# Reshaping a nanobody against UPF0235 protein A2945_00530

The target is the bacterial UPF0235 protein A2945_00530: MKIFVRVKPNAKEERVEKIDPPQGRAGEPHFKVSVKEPPTEGRANWAVERIIGKHFGVPPSRVRIVSGRASREKIVEIM

The starting nanobody is: QVQLVESGGGMVQPGGSLRLSCAASGFTSDYSISSWVRRAPGKGPEWVSDIMTIGNYTWYADSVKGRFTISRDNAKNTLYLQMNSLKPEDTALYYCARIEYDDYGRSRHWGQGTQVTVSS

In silico complex, binder last:
Amino acid sequence: MKIFVRVKPNAKEERVEKIDPPQGRAGEPHFKVSVKEPPTEGRANWAVERIIGKHFGVPPSRVRIVSGRASREKIVEIM
Amino acid sequence: QVQLVESGGGMVQPGGSLRLSCAASGFTSDYSISSWVRRAPGKGPEWVSDIMTIGNYTWYADSVKGRFTISRDNAKNTLYLQMNSLKPEDTALYYCARIEYDDYGRSRHWGQGTQVTVSS
């Protein structure tokens, strides 16, 4: 399963929120993901995989950012 | 050069306990996901547990919840699996795995495995 994720780093609270897809991306579920970690690639990405795993009830080792690792707009695969 | 080395496997009676260790070397990131995965004879891999290196975030397969505890010693760069109340169905080759994060993506690394045999 693939989802689109827009990341908000340095947030006061961790949050996963389903959002409407932007025009032209209607096929994939879209989420806004707030993480407390800074926007350095390794820290925010580690946190995104953790919180998406928690939201979907899967271990973080089965969550993978497959596109946009250096971007706030990411494609995430849940295996 | 990265390396994961498991140890602590062996034979144990049902109801017994073992502690597995996984010594890590050559890894440079504090941001990782460490895992235990097992493969029983004639079966595919089964995920057992995850731990993240920062924070106290742990996950367990339903089949091991309440019996197994994953932990880390950050000073020794060593991952552990405490296995209590062992059952014959826990018999498997146990692998540790580690996901590292870098500039270009993430990479998964595996150890060689350590055998756990639970039988009377």

Every structure and binding outcome described here comes from computation rather than from experiment.

## Across the binding loops

What happens when the binder trades two tyrosines for glycine, with Tyr57Gly in CDR2 and Tyr104Gly in CDR3 (numbering sequentially along each chain)? The starting design has no reliable placement on the target, so neither ring has a known partner. The trial is predicted to be harmless but no better, and the parent sequence stays. Gly104 grazes target Arg69, while Gly57 makes no lasting contact.

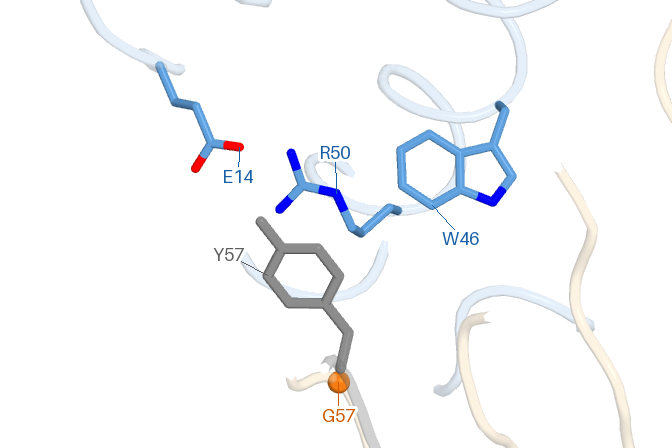
Tyr57Gly is shown near target Glu14, Trp46 and Arg50, with the old side chain in gray, the new one in orange and target residues in blue. Each close-up shows one of several predicted models, with close polar atoms joined by dashes; the text goes by what most predictions agree on, which may be fewer bonds.

How about Ser32Asp in CDR1 with Ile99Gly in CDR3, adding a negative charge and removing a hydrophobic side chain? The pair is predicted to be harmful and is dropped. The variant finds no settled position, so contacts cannot explain why.

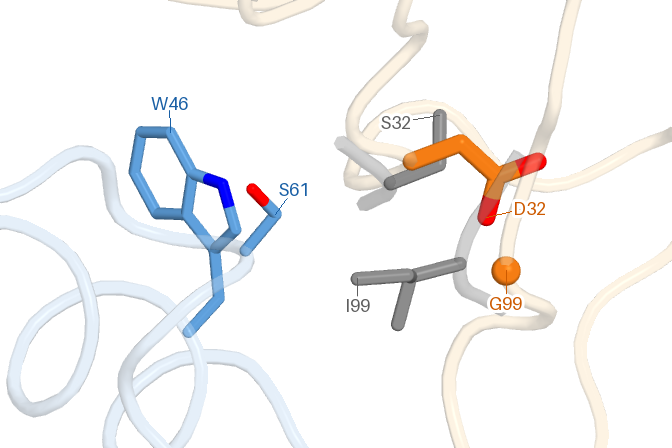
Ser32Asp and Ile99Gly are shown with target Trp46 and Ser61.

Does it help to shift an aromatic ring one step along CDR1, through Tyr31Ser and Ser32Phe? This variant is expected to be a weaker binder. Its placement stays uncertain, and so does the cause.

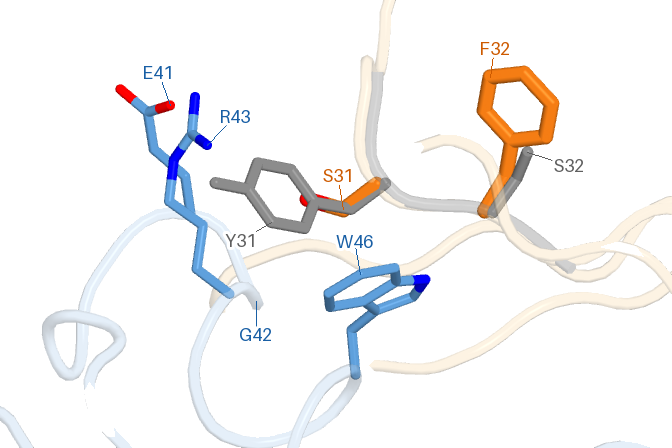
Tyr31Ser and Ser32Phe appear with target Glu41, Gly42, Arg43 and Trp46.

What if Tyr31Phe removes only a hydroxyl, while Asp50Lys reverses a charge in CDR2? The substitutions are predicted to be harmful together, with no dependable structure to separate their effects.

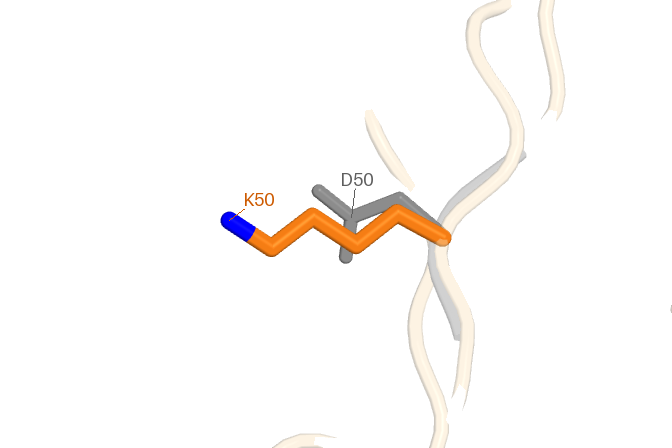
Asp50Lys is shown with the old binder laid onto the new pose and no target residue close enough to draw.

Do three conservative swaps matter: Ser32Thr in CDR1, plus Asp103Glu and Arg106Lys in CDR3? Although every charge is preserved, a weaker binder is expected. The model is too uncertain to suggest a reason.

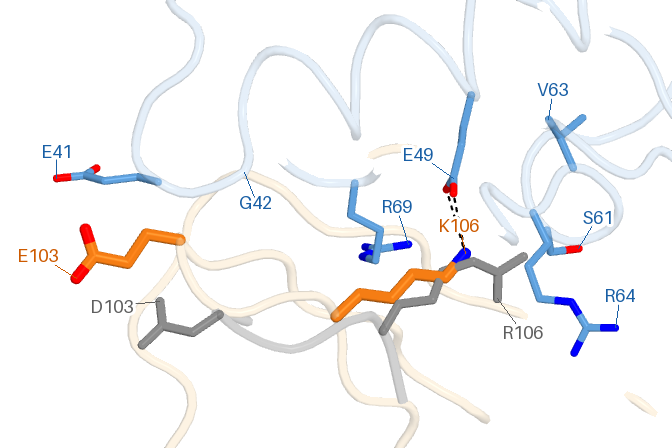
Arg106Lys and Asp103Glu are drawn with target residues including Glu41, Gly42, Glu49 and Ser61.

What comes of replacing two large side chains with neutral amides, Trp59Asn in CDR2 and Arg108Gln in CDR3? The change is predicted to be harmful, again without interpretable contacts. The starting design remains the parent sequence.

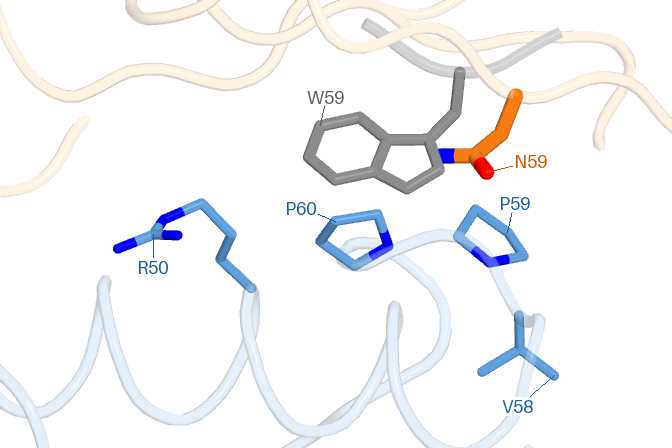
Trp59Asn is shown with target Arg50, Val58, Pro59 and Pro60.

And if CDR3 loses a charge and gains a ring, through Asp102Ser and Gly105Tyr? Neither old residue has an assignable contact. The modelled interface improves, and both substitutions enter the parent sequence.

The binder now has a defined position. Its Ser102 lies lightly against target Glu41, Gly42 and Asn45, and its Tyr105 brushes target Arg69. Removing an aspartate beside Glu41 may relieve repulsion between negative charges, though the trial cannot credit either substitution alone.

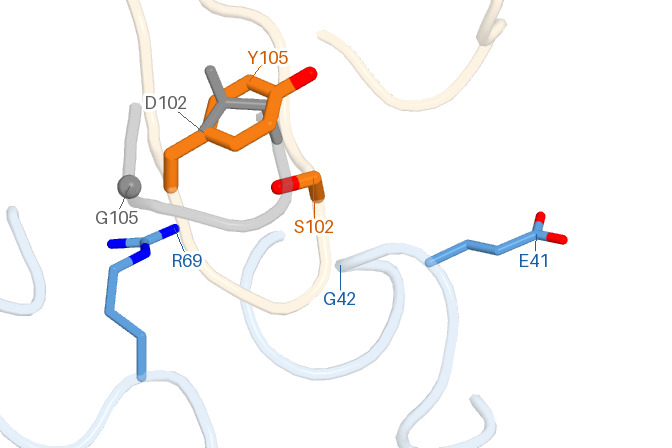
Asp102Ser and Gly105Tyr appear with target Glu41, Gly42 and Arg69.

## Around target Trp46 and Ser61

How does CDR2 take Asp50Tyr and Met52Ser? In the parent sequence, Asp50 rests against target Pro60 and hydrogen-bonds to both the backbone and side chain of Ser61. Binder Met52 lies across target Trp46, Arg50 and Pro60.

The modelled interface deteriorates sharply, and the pair is discarded. The binder no longer holds a reliable position. A bulky tyrosine probably cannot reproduce the hydrogen bonds of a compact carboxylate, and serine may be too small and polar to cover the surface that methionine does.

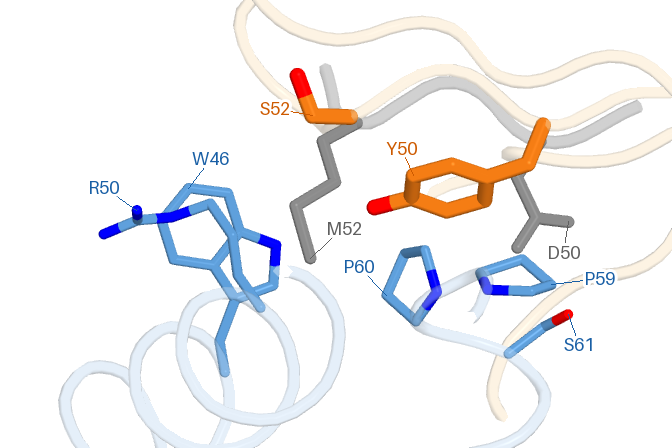
Asp50Tyr and Met52Ser are laid onto the parent's pose beside target Trp46, Arg50, Pro59, Pro60 and Ser61.

What do Ser32Ile in CDR1 and Ile54Leu in CDR2 do around target Trp46? Binder Ser32 hydrogen-bonds to that tryptophan through its backbone, and Ile54 presses against it.

The result is expected to be a weaker binder, so the parent sequence stands. Both contacts survive, but neighbouring binder Ile33 loses its packing against target Ser61. A larger, branched residue at position 32 may nudge the loop, although the altered shape at 54 could also contribute.

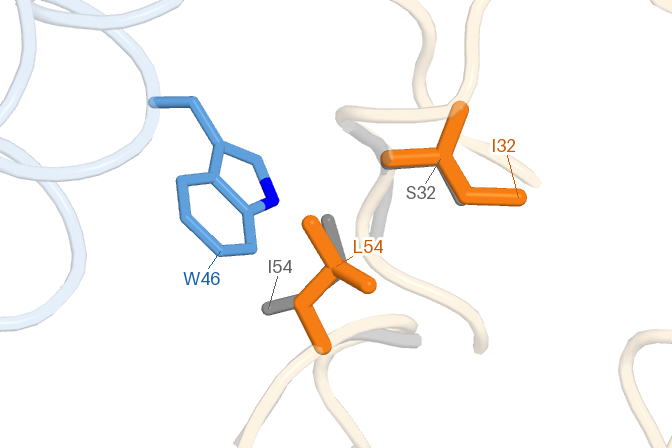
Ser32Ile and Ile54Leu are shown with target Trp46.

What follows from Ser34Met and Ser35Gln in CDR1, together with Met52Val in CDR2? Ser34 has no consistent partner, Ser35 only just reaches target Ser61, and Met52 covers target Trp46, Arg50 and Pro60.

The modelled interface improves greatly, and all three are carried forward. Gln35 now hydrogen-bonds to target Ser61, plausibly because its longer side chain spans a gap that serine cannot. Val52 gives up Pro60 but keeps a hydrophobic surface against the target helix at Trp46 and Arg50. Met34 makes no steady contact, so any contribution is probably indirect. Elsewhere, binder Trp59 gains packing on target Gly57, while binder Ile33 loses it on Ser61. The new hydrogen bond is an attractive explanation, but its effect is not isolated.

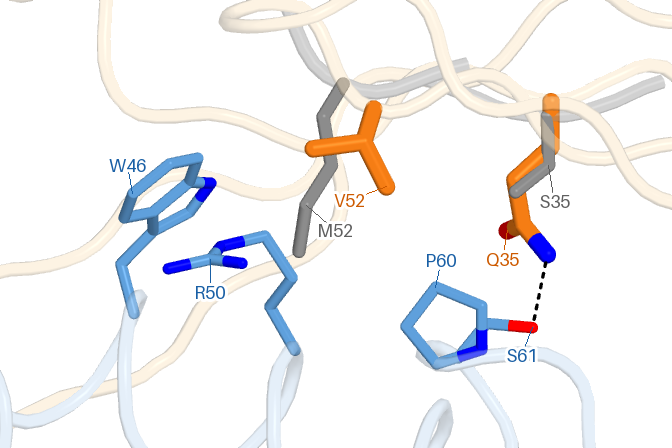
Met52Val and Ser35Gln appear with target Trp46, Arg50, Pro60 and Ser61.

What if Val52Met restores the methionine while Ile99Thr makes CDR3 more polar? Val52 sits against target Trp46 and Arg50, and Ile99 against target Ser61.

This combination is predicted to be harmful and is set aside. Met52 regains target Pro60, but Thr99 has no stable partner. Binder Trp59 also lets go of target Gly57, and binder Arg106 loses its hydrogen bond to the Ser61 backbone. Those losses may outweigh the recovered contact.

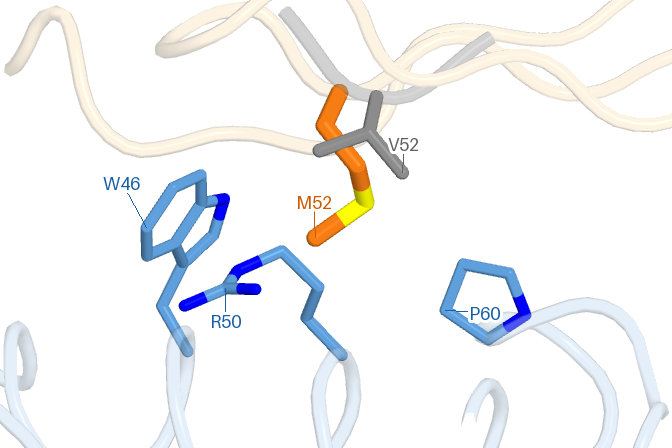
Val52Met is drawn with target Trp46, Arg50 and Pro60.

## CDR3 and its neighbouring loops

How do Ile99Leu and Tyr105Asp fare in CDR3? Ile99 leans on target Ser61, and Tyr105 skims target Arg69.

The variant is expected to be a stronger binder and becomes the parent sequence. Leu99 and Asp105 keep much the same contacts, while binder Arg106 stops packing against Arg69, so the contacts do not readily explain the gain. Leucine may fit better, or aspartate may benefit from the arginine's positive charge, though no salt bridge appears between them.

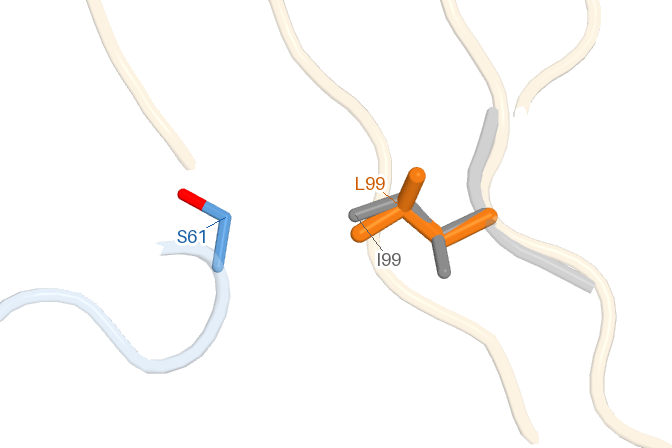
Ile99Leu is shown beside target Ser61.

Can valine stand in for two CDR3 rings, through Tyr101Val and Tyr104Val? Tyr101 nestles against target Gly42, Asn45, Trp46 and Glu49, and hydrogen-bonds to Glu49. Binder Tyr104 rests on target Ala70.

The trial is predicted to be very harmful, and both tyrosines stay. The variant has no trustworthy placement. Valine lacks tyrosine's reach, flat surface and hydroxyl, which probably matters most at the well-connected position 101, although the two losses are not separated here.

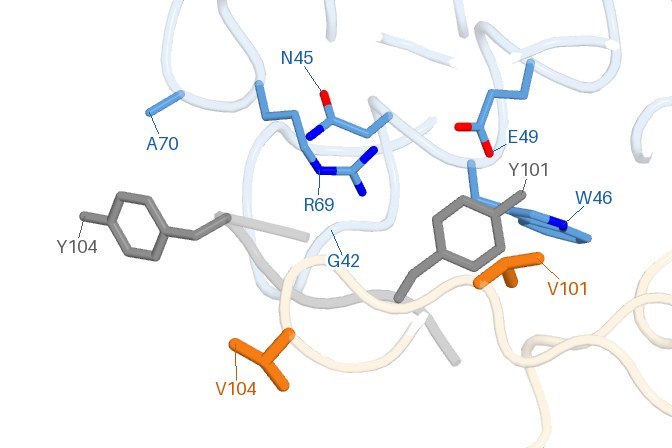
Tyr101Val and Tyr104Val appear with target Gly42, Asn45, Trp46, Glu49, Arg69 and Ala70.

What happens when Ser32Gly and Ile33Pro alter the CDR1 backbone? Ser32 makes its main-chain hydrogen bond to target Trp46, and Ile33 now sits against target Pro60.

A much weaker binder is expected, and neither substitution is kept. The model loses its defined binding position. Glycine loosens a backbone and proline restricts it, so together they may disturb the loop shape that presents these contacts.

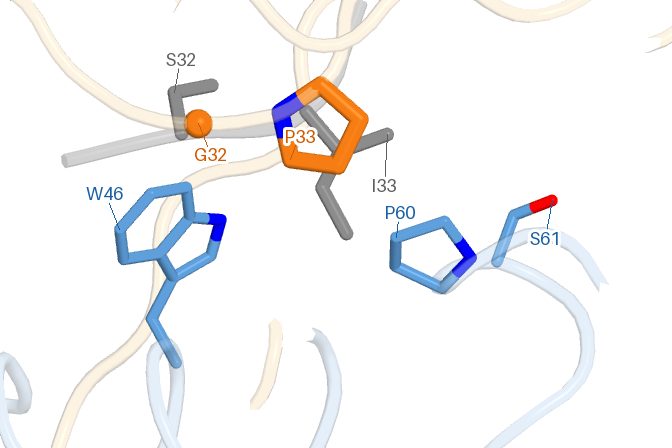
Ile33Pro and Ser32Gly are shown with target Trp46, Pro60 and Ser61.

Where do Tyr57Asn in CDR2 and Leu99Ser and Asp103Glu in CDR3 leave the design? Tyr57 lightly touches target Arg50 and Lys54, Leu99 meets target Ser61, and Asp103 hydrogen-bonds to the target backbone at Glu41 and Gly42.

Together they are predicted to be harmless, with no clear gain, so the parent sequence is unchanged. Asn57 forms a hydrogen bond to target Arg50, and binder Ile33 picks up target Trp46. Against that, Ser99 loses steady contact, Glu103 only brushes the target around Glu41 and Ala70, and binder Arg106 loses its bond to the Ser61 backbone. The gains and losses may roughly cancel.

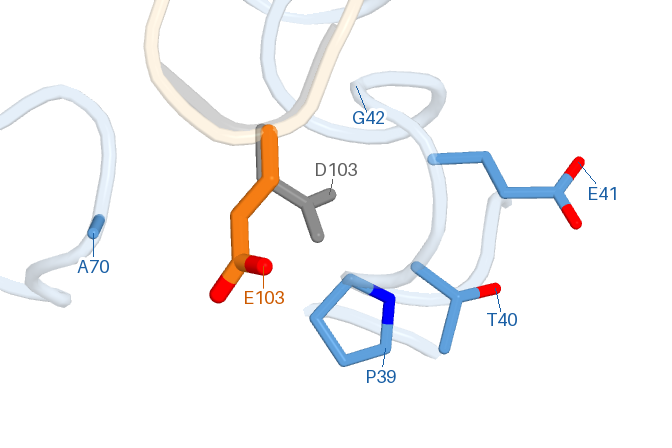
Asp103Glu is drawn with target Pro39, Thr40, Glu41, Gly42 and Ala70.

What about Thr53Asn in CDR2 with Asp105Pro in CDR3? Thr53 makes only glancing contact with target Trp46, as Asp105 does with target Arg69.

The modelled interface deteriorates severely, and the pair is rejected. Neither new residue holds a contact. Binder Tyr57 and Tyr104 gain packing on target Arg50 and Arg69, respectively, but binder Trp59 loses target Val58, and binder Asp103 loses its hydrogen bonds to target Glu41 and Gly42. Proline may bend CDR3 and displace Asp103, though Asn53 could share the blame.

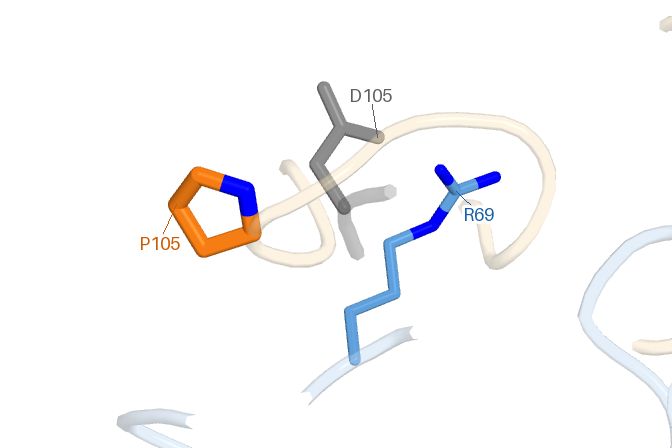
Asp105Pro is shown with target Arg69.

## The whole interface

The best design carries Ser34Met, Ser35Gln, Met52Val, Ile99Leu, Asp102Ser and Gly105Asp. It has a confidently modelled interface and is expected to be a far stronger binder than the start.

Its sequence is: QVQLVESGGGMVQPGGSLRLSCAASGFTSDYSIMQWVRRAPGKGPEWVSDIVTIGNYTWYADSVKGRFTISRDNAKNTLYLQMNSLKPEDTALYYCARLEYSDYDRSRHWGQGTQVTVSS

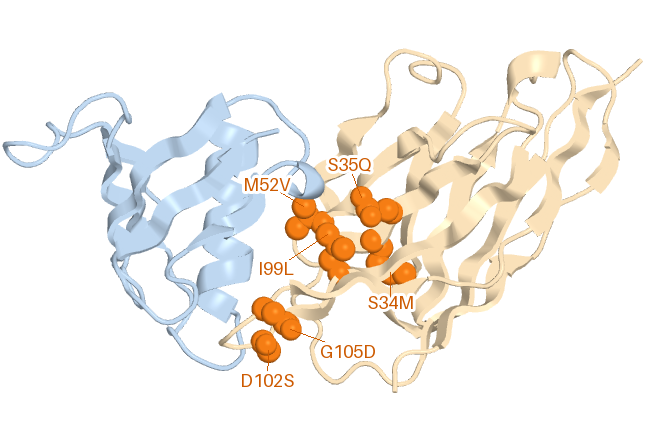
The final complex shows the target in pale blue and the binder in pale orange, with side chains that differ from the start as orange spheres.

The predictions favor a binder that surrounds target Trp46 with aromatic and aliphatic side chains, here Tyr31, Val52, Ile54 and Tyr101, supported by a backbone hydrogen bond from Ser32. Along the target stretch from Gly57 to Ser61, they favor hydrophobic packing from binder Ile33, Trp47, Trp59 and Leu99, with polar Gln35 and Asp50 supplying hydrogen bonds to Ser61.

In CDR3, the favored design places a short acid, Asp103, against the target backbone at Glu41 and Gly42, with a small neutral residue at 102 and Tyr104 on target Ala70. Target Glu49 takes a hydrogen bond from binder Tyr101 and a salt bridge from binder Arg106. That arginine also bonds to the target backbone at Ser61 and Val63, despite the nearby positive charge of Arg64.

The predictions disfavor combinations that shrink the CDR3 tyrosines to valine, pair a bulky residue at 50 with a small polar one at 52, or bring proline into position 33 or 105. Every trial replacing binder Ser32 also fares worse. Because the substitutions always come in groups, these preferences are firmer for the combinations than for any single residue.